# Nanobody replacements against HypA

The target is hydrogenase maturation factor HypA from Lolliginicoccus.

Target sequence: MHELAITESIVDAVCEHAAGRRVRSVQVEIGALCAVVPDAMHFCFDLATAGTIADGAALDLDIITARARCKACDREFVLVDMILLCDCGSADVDVITGREMCIKSMKVG

Starting nanobody, numbered sequentially along the chain: QVQLVESGGGSVQAGGSLRLSCAASGKTSSIGAMGWFRQAPGKEREGVAALIILNGATYYADSVKGRFTVSLDNAKNTVYLQMNSLKPEDTALYYCAAGRRPPENYRRSGDDLYWGQGTQVTVSA

In silico complex, binder last:
């Protein structure tokens, strides 16, 4: 994922929903499997908001832990090293969390 | 506290080049990114370019891609903006900015940016 493109999409959505009201803060959930760099997300957000009604808004970036479930042994486990492989040796896993890219909330006024 | 000092602004004819510098001093270990913004008279401030300290990644506004290059000299805590093929519409007050790393939950407000005083760039037709 390219952080500038992600933040531009977030800012577009935020400004549309604000309907002319000043945006004070945005809370965003990003899954760990998206592999974003937090410093890049924050500075790209500042670049993307400049001159908009979201200029100066706080960004609360919540990185969601990646979790998977093995279809072979039915275990649920954390994807610590981003490798989609169960301890049982199976690669047949479902990702439960870790791919989020959504605006959780925003504050206006 | 971080202080940012810009230099290198001036007047140039269209098609010319300028190189801006932004020297950071103070608590520079807290900086995660540095970049450039600009504001022309009567217009909103806009982002120009950024460099991420951790990995060296760079980002550019579409209006300056291919013409401007941001770079870092880590030893001097100085970020540069090389501006080539300058156009009259590049005329603006250019500000250096530095983004502080948020220590918790990756939360940062706009108040956590450090700003330079600005340096004027004027491009004549």
């Amino acid at each position: 994922m390219h952080e500038l493109a992600i933040t531009e999409s977030i800012v577009d959505a935020v400004c549309e929903h604000a309907a002319g009201r000043r945006v004070r803060s945005v809370q965003v959930e990003i899954g760990a499997l998206c592999a974003v760099v937090p410093d890049a997300m924050h500075f790209c957000f500042d670049l993307a908001t400049a001159g908009t009604i979201a200029d100066g808004a706080a960004l609360d970036l919540d990185i969601i832990t990646a979790r998977a479930r093995c279809k072979a042994c039915d275990r649920e486990f954390v994807l610590v090293d981003m490798i989609l492989l169960c301890d049982c040796g199976s690669a047949d896993v479902d990702v439960i969390t870790g791919r989020e890219m959504c605006i959780k909330s925003m504050k206006v006024g | 506290q971080v202080q940012l000092v810009e230099s290198g602004g001036g007047s140039v004819q269209a098609g010319g080049s300028l190189r801006l510098s932004c020297a950071a001093s103070g608590k520079t270990s807290s900086i995660g990114a540095m970049g450039w913004f600009r504001q022309a008279p009567g217009k909103e401030r806009e982002g120009v370019a950024a460099l991420i300290i951790l990995n060296g990644a760079t980002y550019y506004a579409d209006s300056v891609k291919g013409r401007f290059t941001v770079s870092l000299d880590n030893a001097k805590n100085t970020v540069y903006l090389q501006m080539n093929s300058l156009k009259p519409e590049d005329t603006a007050l250019y500000y250096c900015a530095a983004g502080r790393r948020p220590p918790e939950n990756y939360r940062r407000s706009g108040d956590d940016l450090y700003w330079g005083q600005g340096t004027q760039v004027t491009v004549s037709a």

All structures and binding outcomes here are computed predictions and should not be taken as experimental results.

## Round 1: P103T

P103T is superior to the starting design by the score and becomes the incumbent. Neither proline nor threonine at this CDR3 position holds a steady contact with HypA, and the binder's Tyr106 loses its contact with target Ile63. The contacts do not explain the gain.

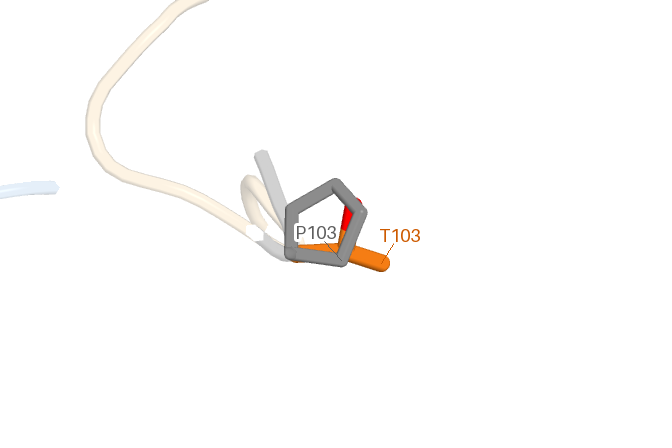
P103T, with the old side chain gray and the new one orange; target residues, blue in close-ups, are too distant to be drawn here. Each close-up shows one of several predicted models, with close polar atoms joined by dashes; the text goes by what most predictions agree on, which may be fewer bonds.

## Round 2: L113R

By the score, L113R is far inferior to the P103T incumbent. Leu113 in CDR3 rests against target Phe43 and Asp46. Arginine adds a salt bridge to Asp46 and a hydrogen bond to the target's Ala57 backbone, but gives up Phe43. Elsewhere, binder Tyr106 regains target Ile63, while binder Pro102 leaves target His42. The new polar bonds probably cannot repay the loss of nonpolar contact with the aromatic ring.

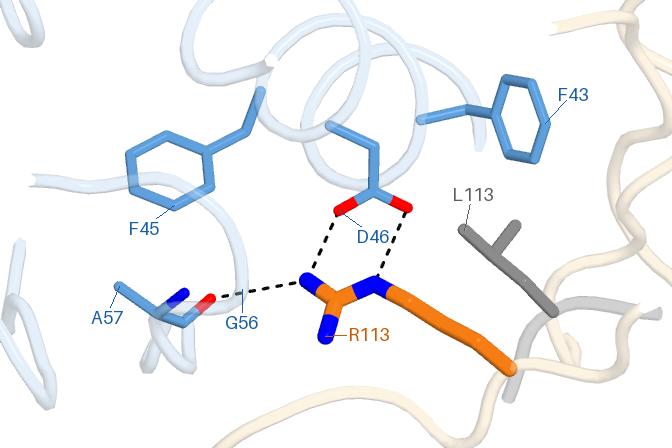
L113R with target Phe43, Asp46 and Ala57.

## Round 3: Y59T

Y59T proves far inferior by the score. Tyr59 in CDR2 lies against target Met1, Glu3, Leu4, Ala40 and Cys44 and hydrogen-bonds to Glu3. The shorter threonine bonds to Glu3 and Leu4 but reaches none of the others. The pose shifts, and despite some new contacts, framework Phe37 loses target Phe43, Asp46 and Ala50. The tyrosine's span may help hold the whole nanobody in place.

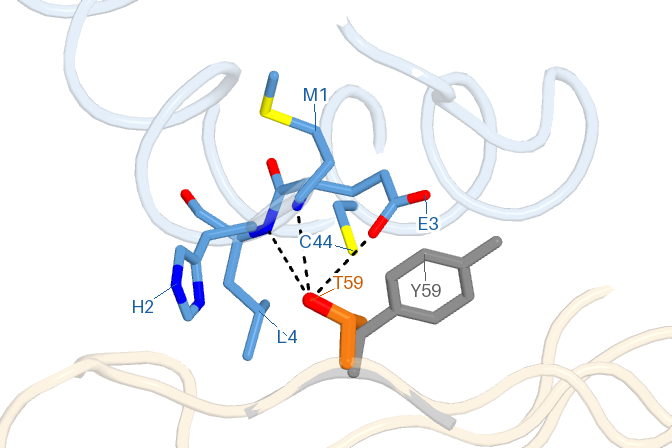
Y59T near target Glu3, Leu4 and Cys44, with the old binder laid onto the new pose.

## Round 4: I52D

With I52D, the design is far inferior by the score. Ile52 in CDR2 sits against target Asp39 and Ala40, whereas the variant has no reliably predicted pose. A likely cause is that aspartate removes nonpolar surface and brings a negative charge beside the target's Asp39.

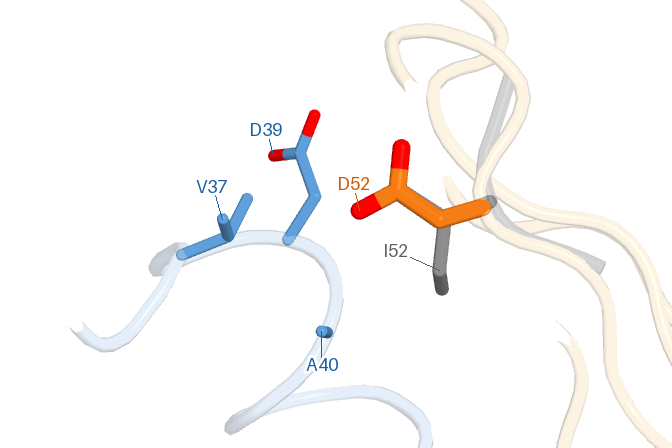
I52D laid onto the earlier design's pose, beside target Val37, Asp39 and Ala40.

## Round 5: R101K

The score places R101K far below the incumbent. Arg101 in CDR3 only grazes target Asp39, and lysine does the same while keeping the positive charge. These contacts do not account for so large a drop.

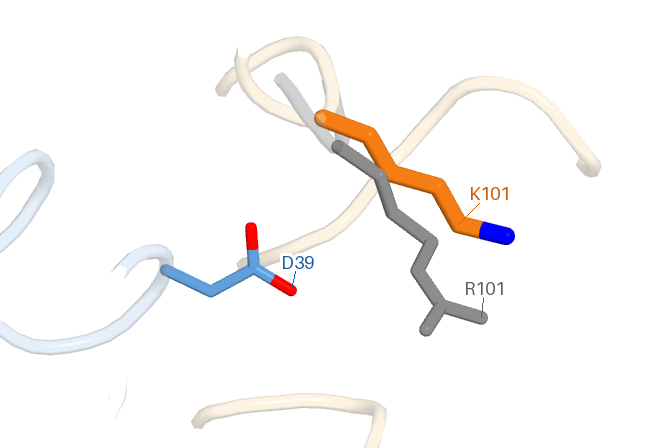
R101K next to target Asp39.

## Round 6: L113K

L113K is inferior by the score, though less severely than L113R. Lysine forms a salt bridge with target Asp46 and loses the contact that leucine makes with target Phe43. Both basic replacements make this trade, which suggests that covering the ring matters more here than pairing with the acid.

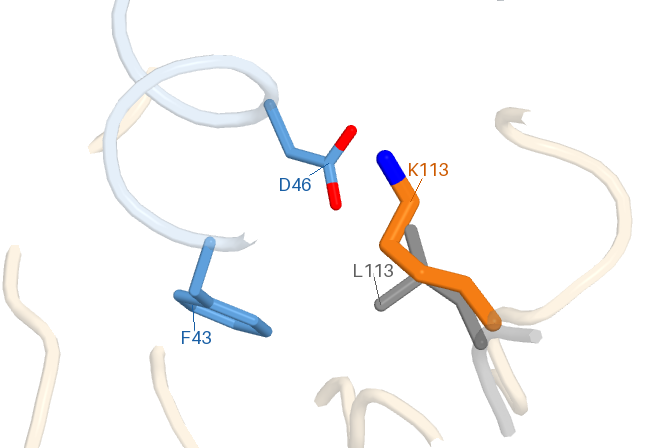
L113K with target Phe43 and Asp46.

## Round 7: L113E

L113E comes out far inferior by the score. The leucine's contacts with target Phe43 and Asp46 give way to a complex that cannot be placed with confidence. Glutamate is presumably a poor partner for the ring, and it may also repel Asp46.

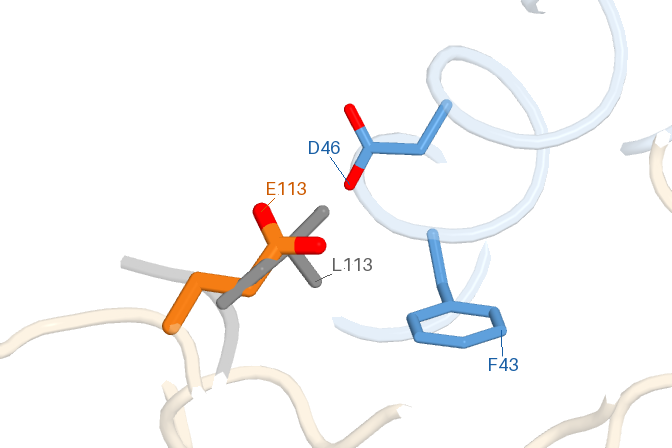
L113E laid onto the earlier design's pose, with target Phe43 and Asp46.

## Round 8: Y59L

By the score, Y59L is far inferior to the incumbent. No dependable pose emerges, so the new contacts are unknown. Leucine is hydrophobic but cannot make the tyrosine's hydrogen bond to target Glu3, and it probably fits less well across target Leu4, Ala40 and Cys44 than a flat ring does.

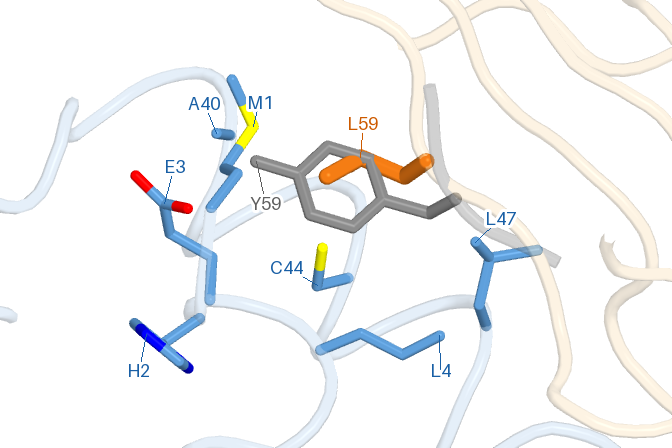
Y59L among target Met1, Glu3, Leu4, Ala40 and Cys44.

## Round 9: Y106S

Y106S is superior by the score, making P103T/Y106S the incumbent. Before the replacement, Tyr106 in CDR3 leans on target Ala58 and Asp60. Serine instead hydrogen-bonds to target His42 through both side chain and backbone, and it touches target Leu61 and pairs with its backbone. The small side chain seems to let the loop settle against this target strand.

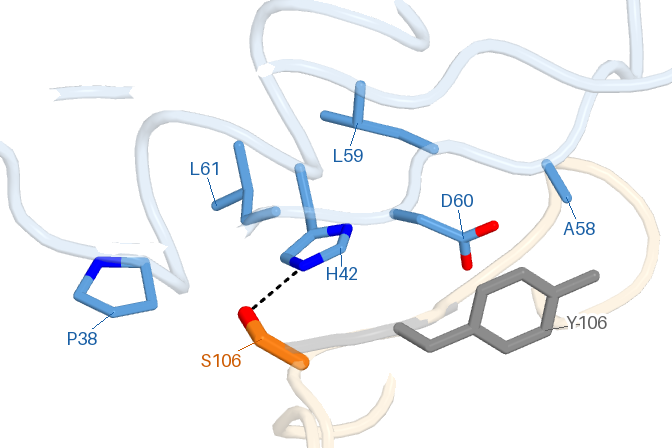
Y106S with target His42, Ala58, Asp60 and Leu61.

## Round 10: R107I

Against the new incumbent, R107I is far inferior by the score. Arg107 in CDR3 lies along target Asp60 and forms a salt bridge with it; the isoleucine variant finds no convincing pose. Removing the charge pair plausibly loosens the loop's hold on the strand.

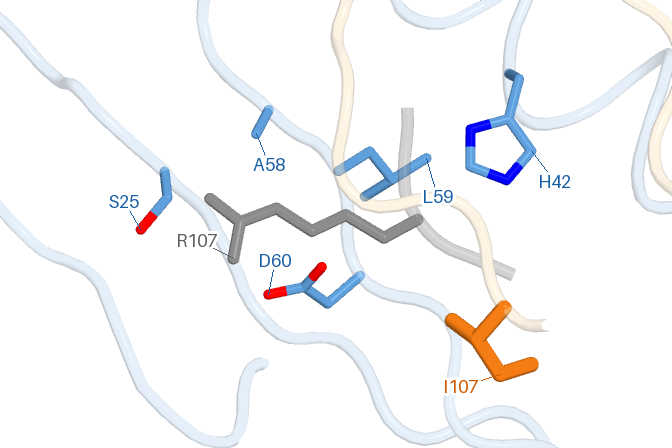
R107I laid onto the earlier design's pose, near target Ala58, Leu59 and Asp60.

## Round 11: R108F

R108F yields a design far inferior by the score. Arg108 in CDR3 contacts target His42 and bonds to its backbone, forms a salt bridge with target Asp46, and pairs backbone to backbone with target Leu59. With phenylalanine, the placement is uncertain. A rigid, uncharged ring cannot supply those side-chain bonds and may not fit the space.

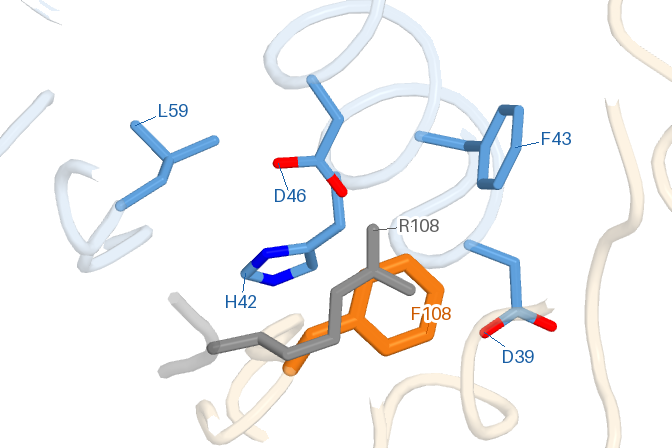
R108F laid onto the earlier design's pose, with target His42, Asp46 and Leu59.

## Round 12: G99R

G99R is about level with the incumbent by the score and is not carried forward. Gly99 in CDR3 hardly reaches target Phe43. Arginine contacts target His42 and Phe43 and forms a salt bridge with Asp46, but binder Ser106 loses its hydrogen bonds to target His42 and Leu61. The gains and losses appear to cancel.

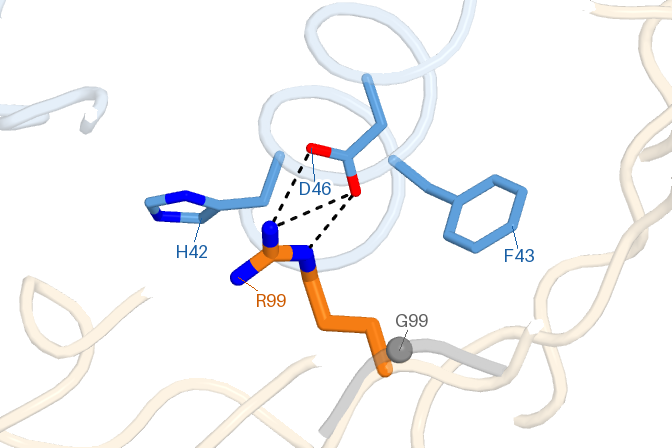
G99R with target His42, Phe43 and Asp46.

## Round 13: R107L

The score rates R107L far inferior. Leucine cannot reproduce the arginine's salt bridge to target Asp60, and no trustworthy pose results. Two differently shaped aliphatic side chains now fare alike, which points to the lost charge as the likely cause.

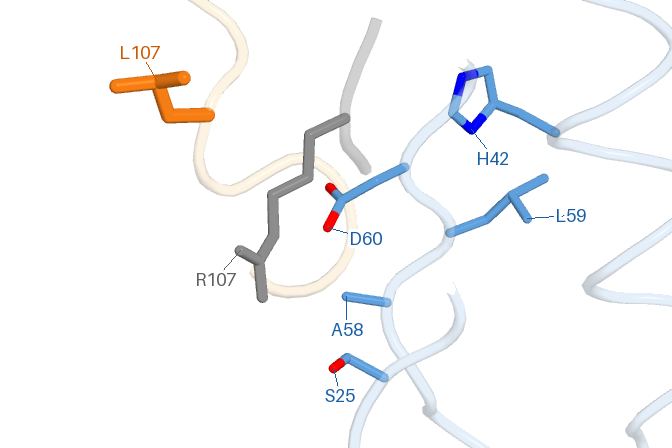
R107L laid onto the earlier design's pose, near target Ala58, Leu59 and Asp60.

## Round 14: A98N

A98N is far inferior by the score. Ala98, at the base of CDR3, just brushes target Phe43. Asparagine makes no lasting target contact, and binder Ser106 loses its side-chain bond to target His42 and its backbone pairing with Leu61. A larger, polar residue here may disturb the loop farther along.

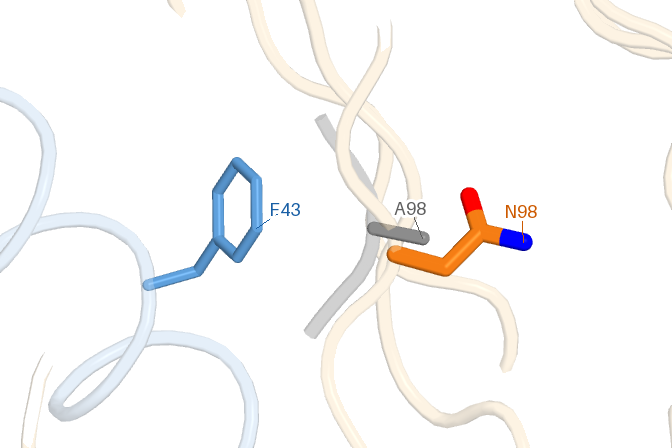
A98N near target Phe43.

## Round 15: R108K

For R108K, the result is far inferior by the score. The arginine's contacts with target His42, Asp46 and Leu59 disappear, and lysine merely skims Asp60. Binder Ser106 also loses its bonds to target His42 and Leu61. Positive charge alone seems insufficient; arginine's broad, flat guanidinium group may be what seats this stretch of loop.

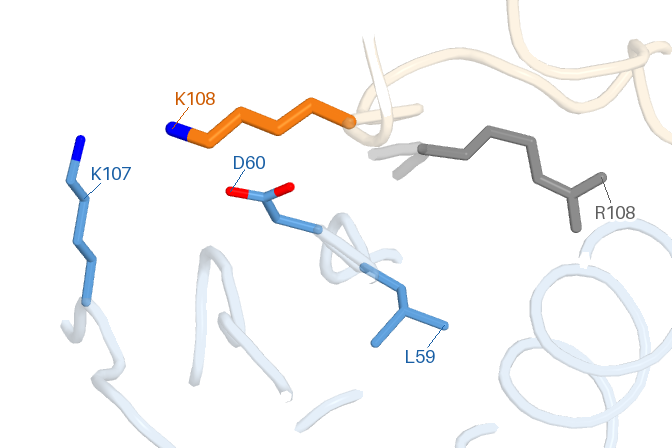
R108K near target Leu59, Asp60 and Lys107, with the old binder laid onto the new pose.

## Round 16: G99L

G99L turns out far inferior by the score. Leucine converts the glycine's marginal contact with target Phe43 into a steady one, and the loop's other contacts change. Binder Arg101 gains a salt bridge to target Asp39, and binder Asn105 pairs with the target's Leu61 backbone. Binder Ser106 trades its bonds to target His42 for contact with Asp60, while binder Pro102 leaves target Pro38. Bulk at position 99 appears to unsettle Ser106, and leucine lacks the Asp46 salt bridge that may compensate in G99R.

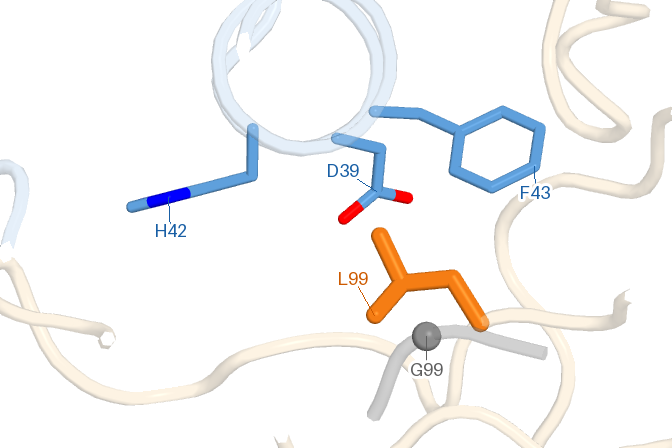
G99L with target Asp39, His42 and Phe43.

## Round 17: L54W

L54W leaves the score essentially unchanged, so the incumbent stays. Leu54 in CDR2 has only a glancing contact with target Asp39. Tryptophan hydrogen-bonds to that residue and lies against target Val37. The added contacts bring no clear benefit, perhaps because they are peripheral.

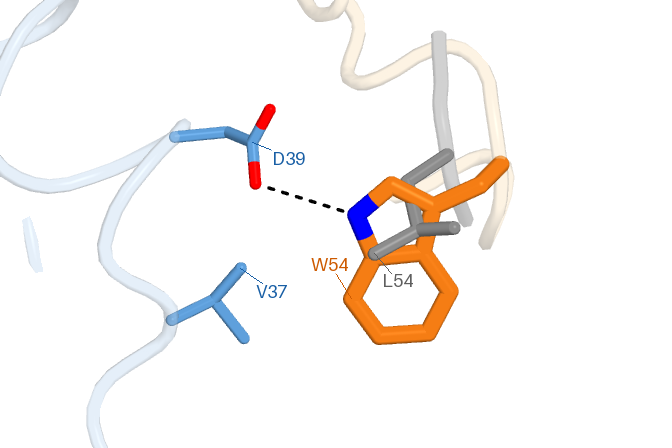
L54W beside target Val37 and Asp39.

## Round 18: Y59V

Y59V is far inferior to the incumbent by the score. Tyrosine bonds to target Glu3 and covers Leu4, Ala40 and Cys44, while the valine variant has no well-defined pose. Like threonine and leucine, valine probably falls short because it lacks the combination of aromatic reach and a hydroxyl group.

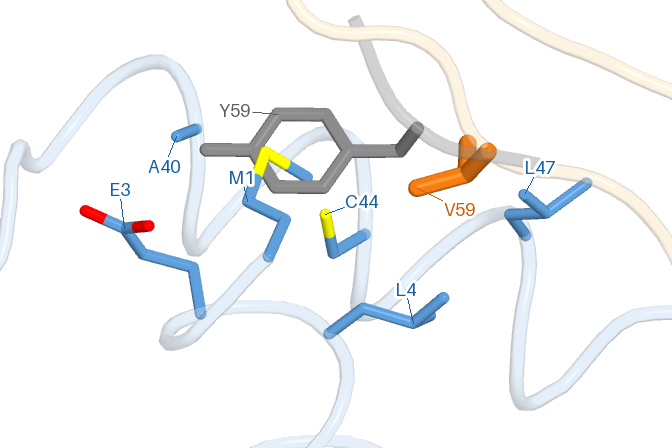
Y59V among target Glu3, Leu4, Ala40 and Cys44.

## Round 19: P102A

By the score, P102A is superior, and it joins the incumbent. Pro102 in CDR3 touches target Pro38, Asp39 and His42. Alanine keeps Pro38 and His42 and makes a backbone hydrogen bond to Asp39, plausibly through the amide hydrogen that proline lacks. Binder Glu104 gains contact and backbone pairing with target Ile63, and binder Ala97 meets target Phe43.

In exchange, binder Ser106 loses its backbone bond to target His42, and binder Arg108 loses both its bond to the His42 backbone and its salt bridge with target Asp46. The new contacts apparently outweigh these losses.

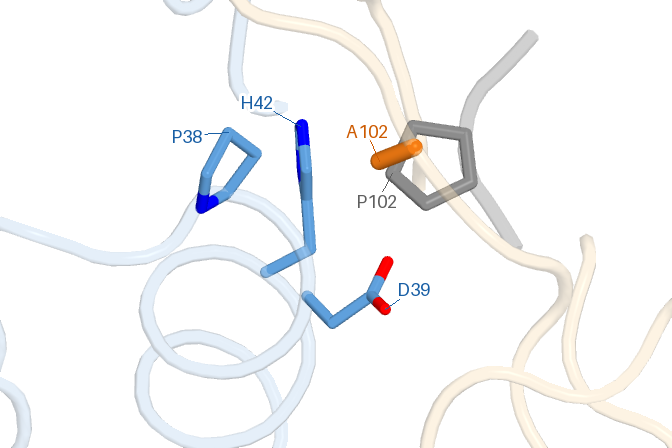
P102A with target Pro38, Asp39 and His42.

## Final design: P102A/P103T/Y106S

The best design overall carries P102A/P103T/Y106S. It is far superior to the start by the score, and its interface is predicted with confidence.

Final sequence: QVQLVESGGGSVQAGGSLRLSCAASGKTSSIGAMGWFRQAPGKEREGVAALIILNGATYYADSVKGRFTVSLDNAKNTVYLQMNSLKPEDTALYYCAAGRRATENSRRSGDDLYWGQGTQVTVSA

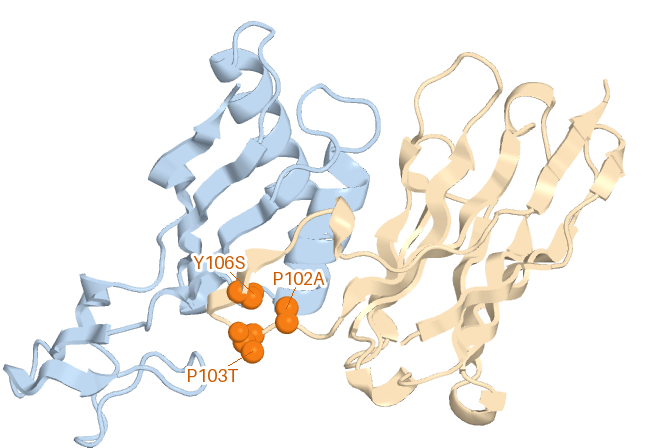
The whole final complex, with HypA pale blue, the nanobody pale orange and the side chains of P102A/P103T/Y106S as orange spheres.

## What the predictions favor against HypA

The predictions favor nonpolar cover for the target's helical face around Ala40, Phe43 and Leu47. The binder supplies it through Ile52 and Leu113, along with Ala33, Phe37, Ala50 and Ala97, which remain untested. At binder position 59, tyrosine is preferred over every alternative tried, probably because it spans target Leu4, Ala40 and Cys44 while bonding to Glu3.

In CDR3, the favored design pairs the backbones of Glu104, Ser106 and Arg108 with target Ile63, Leu61 and Leu59, respectively. Small residues suit this loop at two positions: alanine at 102, with its backbone free to bond, and serine at 106, with a hydroxyl for target His42. Arginine is favored at binder position 107, opposite target Asp60, and at 108, against target His42. Binder Arg101 and Thr103 are also preferred, for reasons the contacts leave open.

The predictions argue against charge at binder position 113, an acid at 52, aliphatic residues at 107, phenylalanine at 108, and lysine as a stand-in for arginine at 101 or 108. Larger side chains at 98 and 99 are at best neutral, as is tryptophan at 54. An added contact or salt bridge does not by itself improve predicted binding, particularly when it costs the cover on target Phe43 or displaces binder Ser106.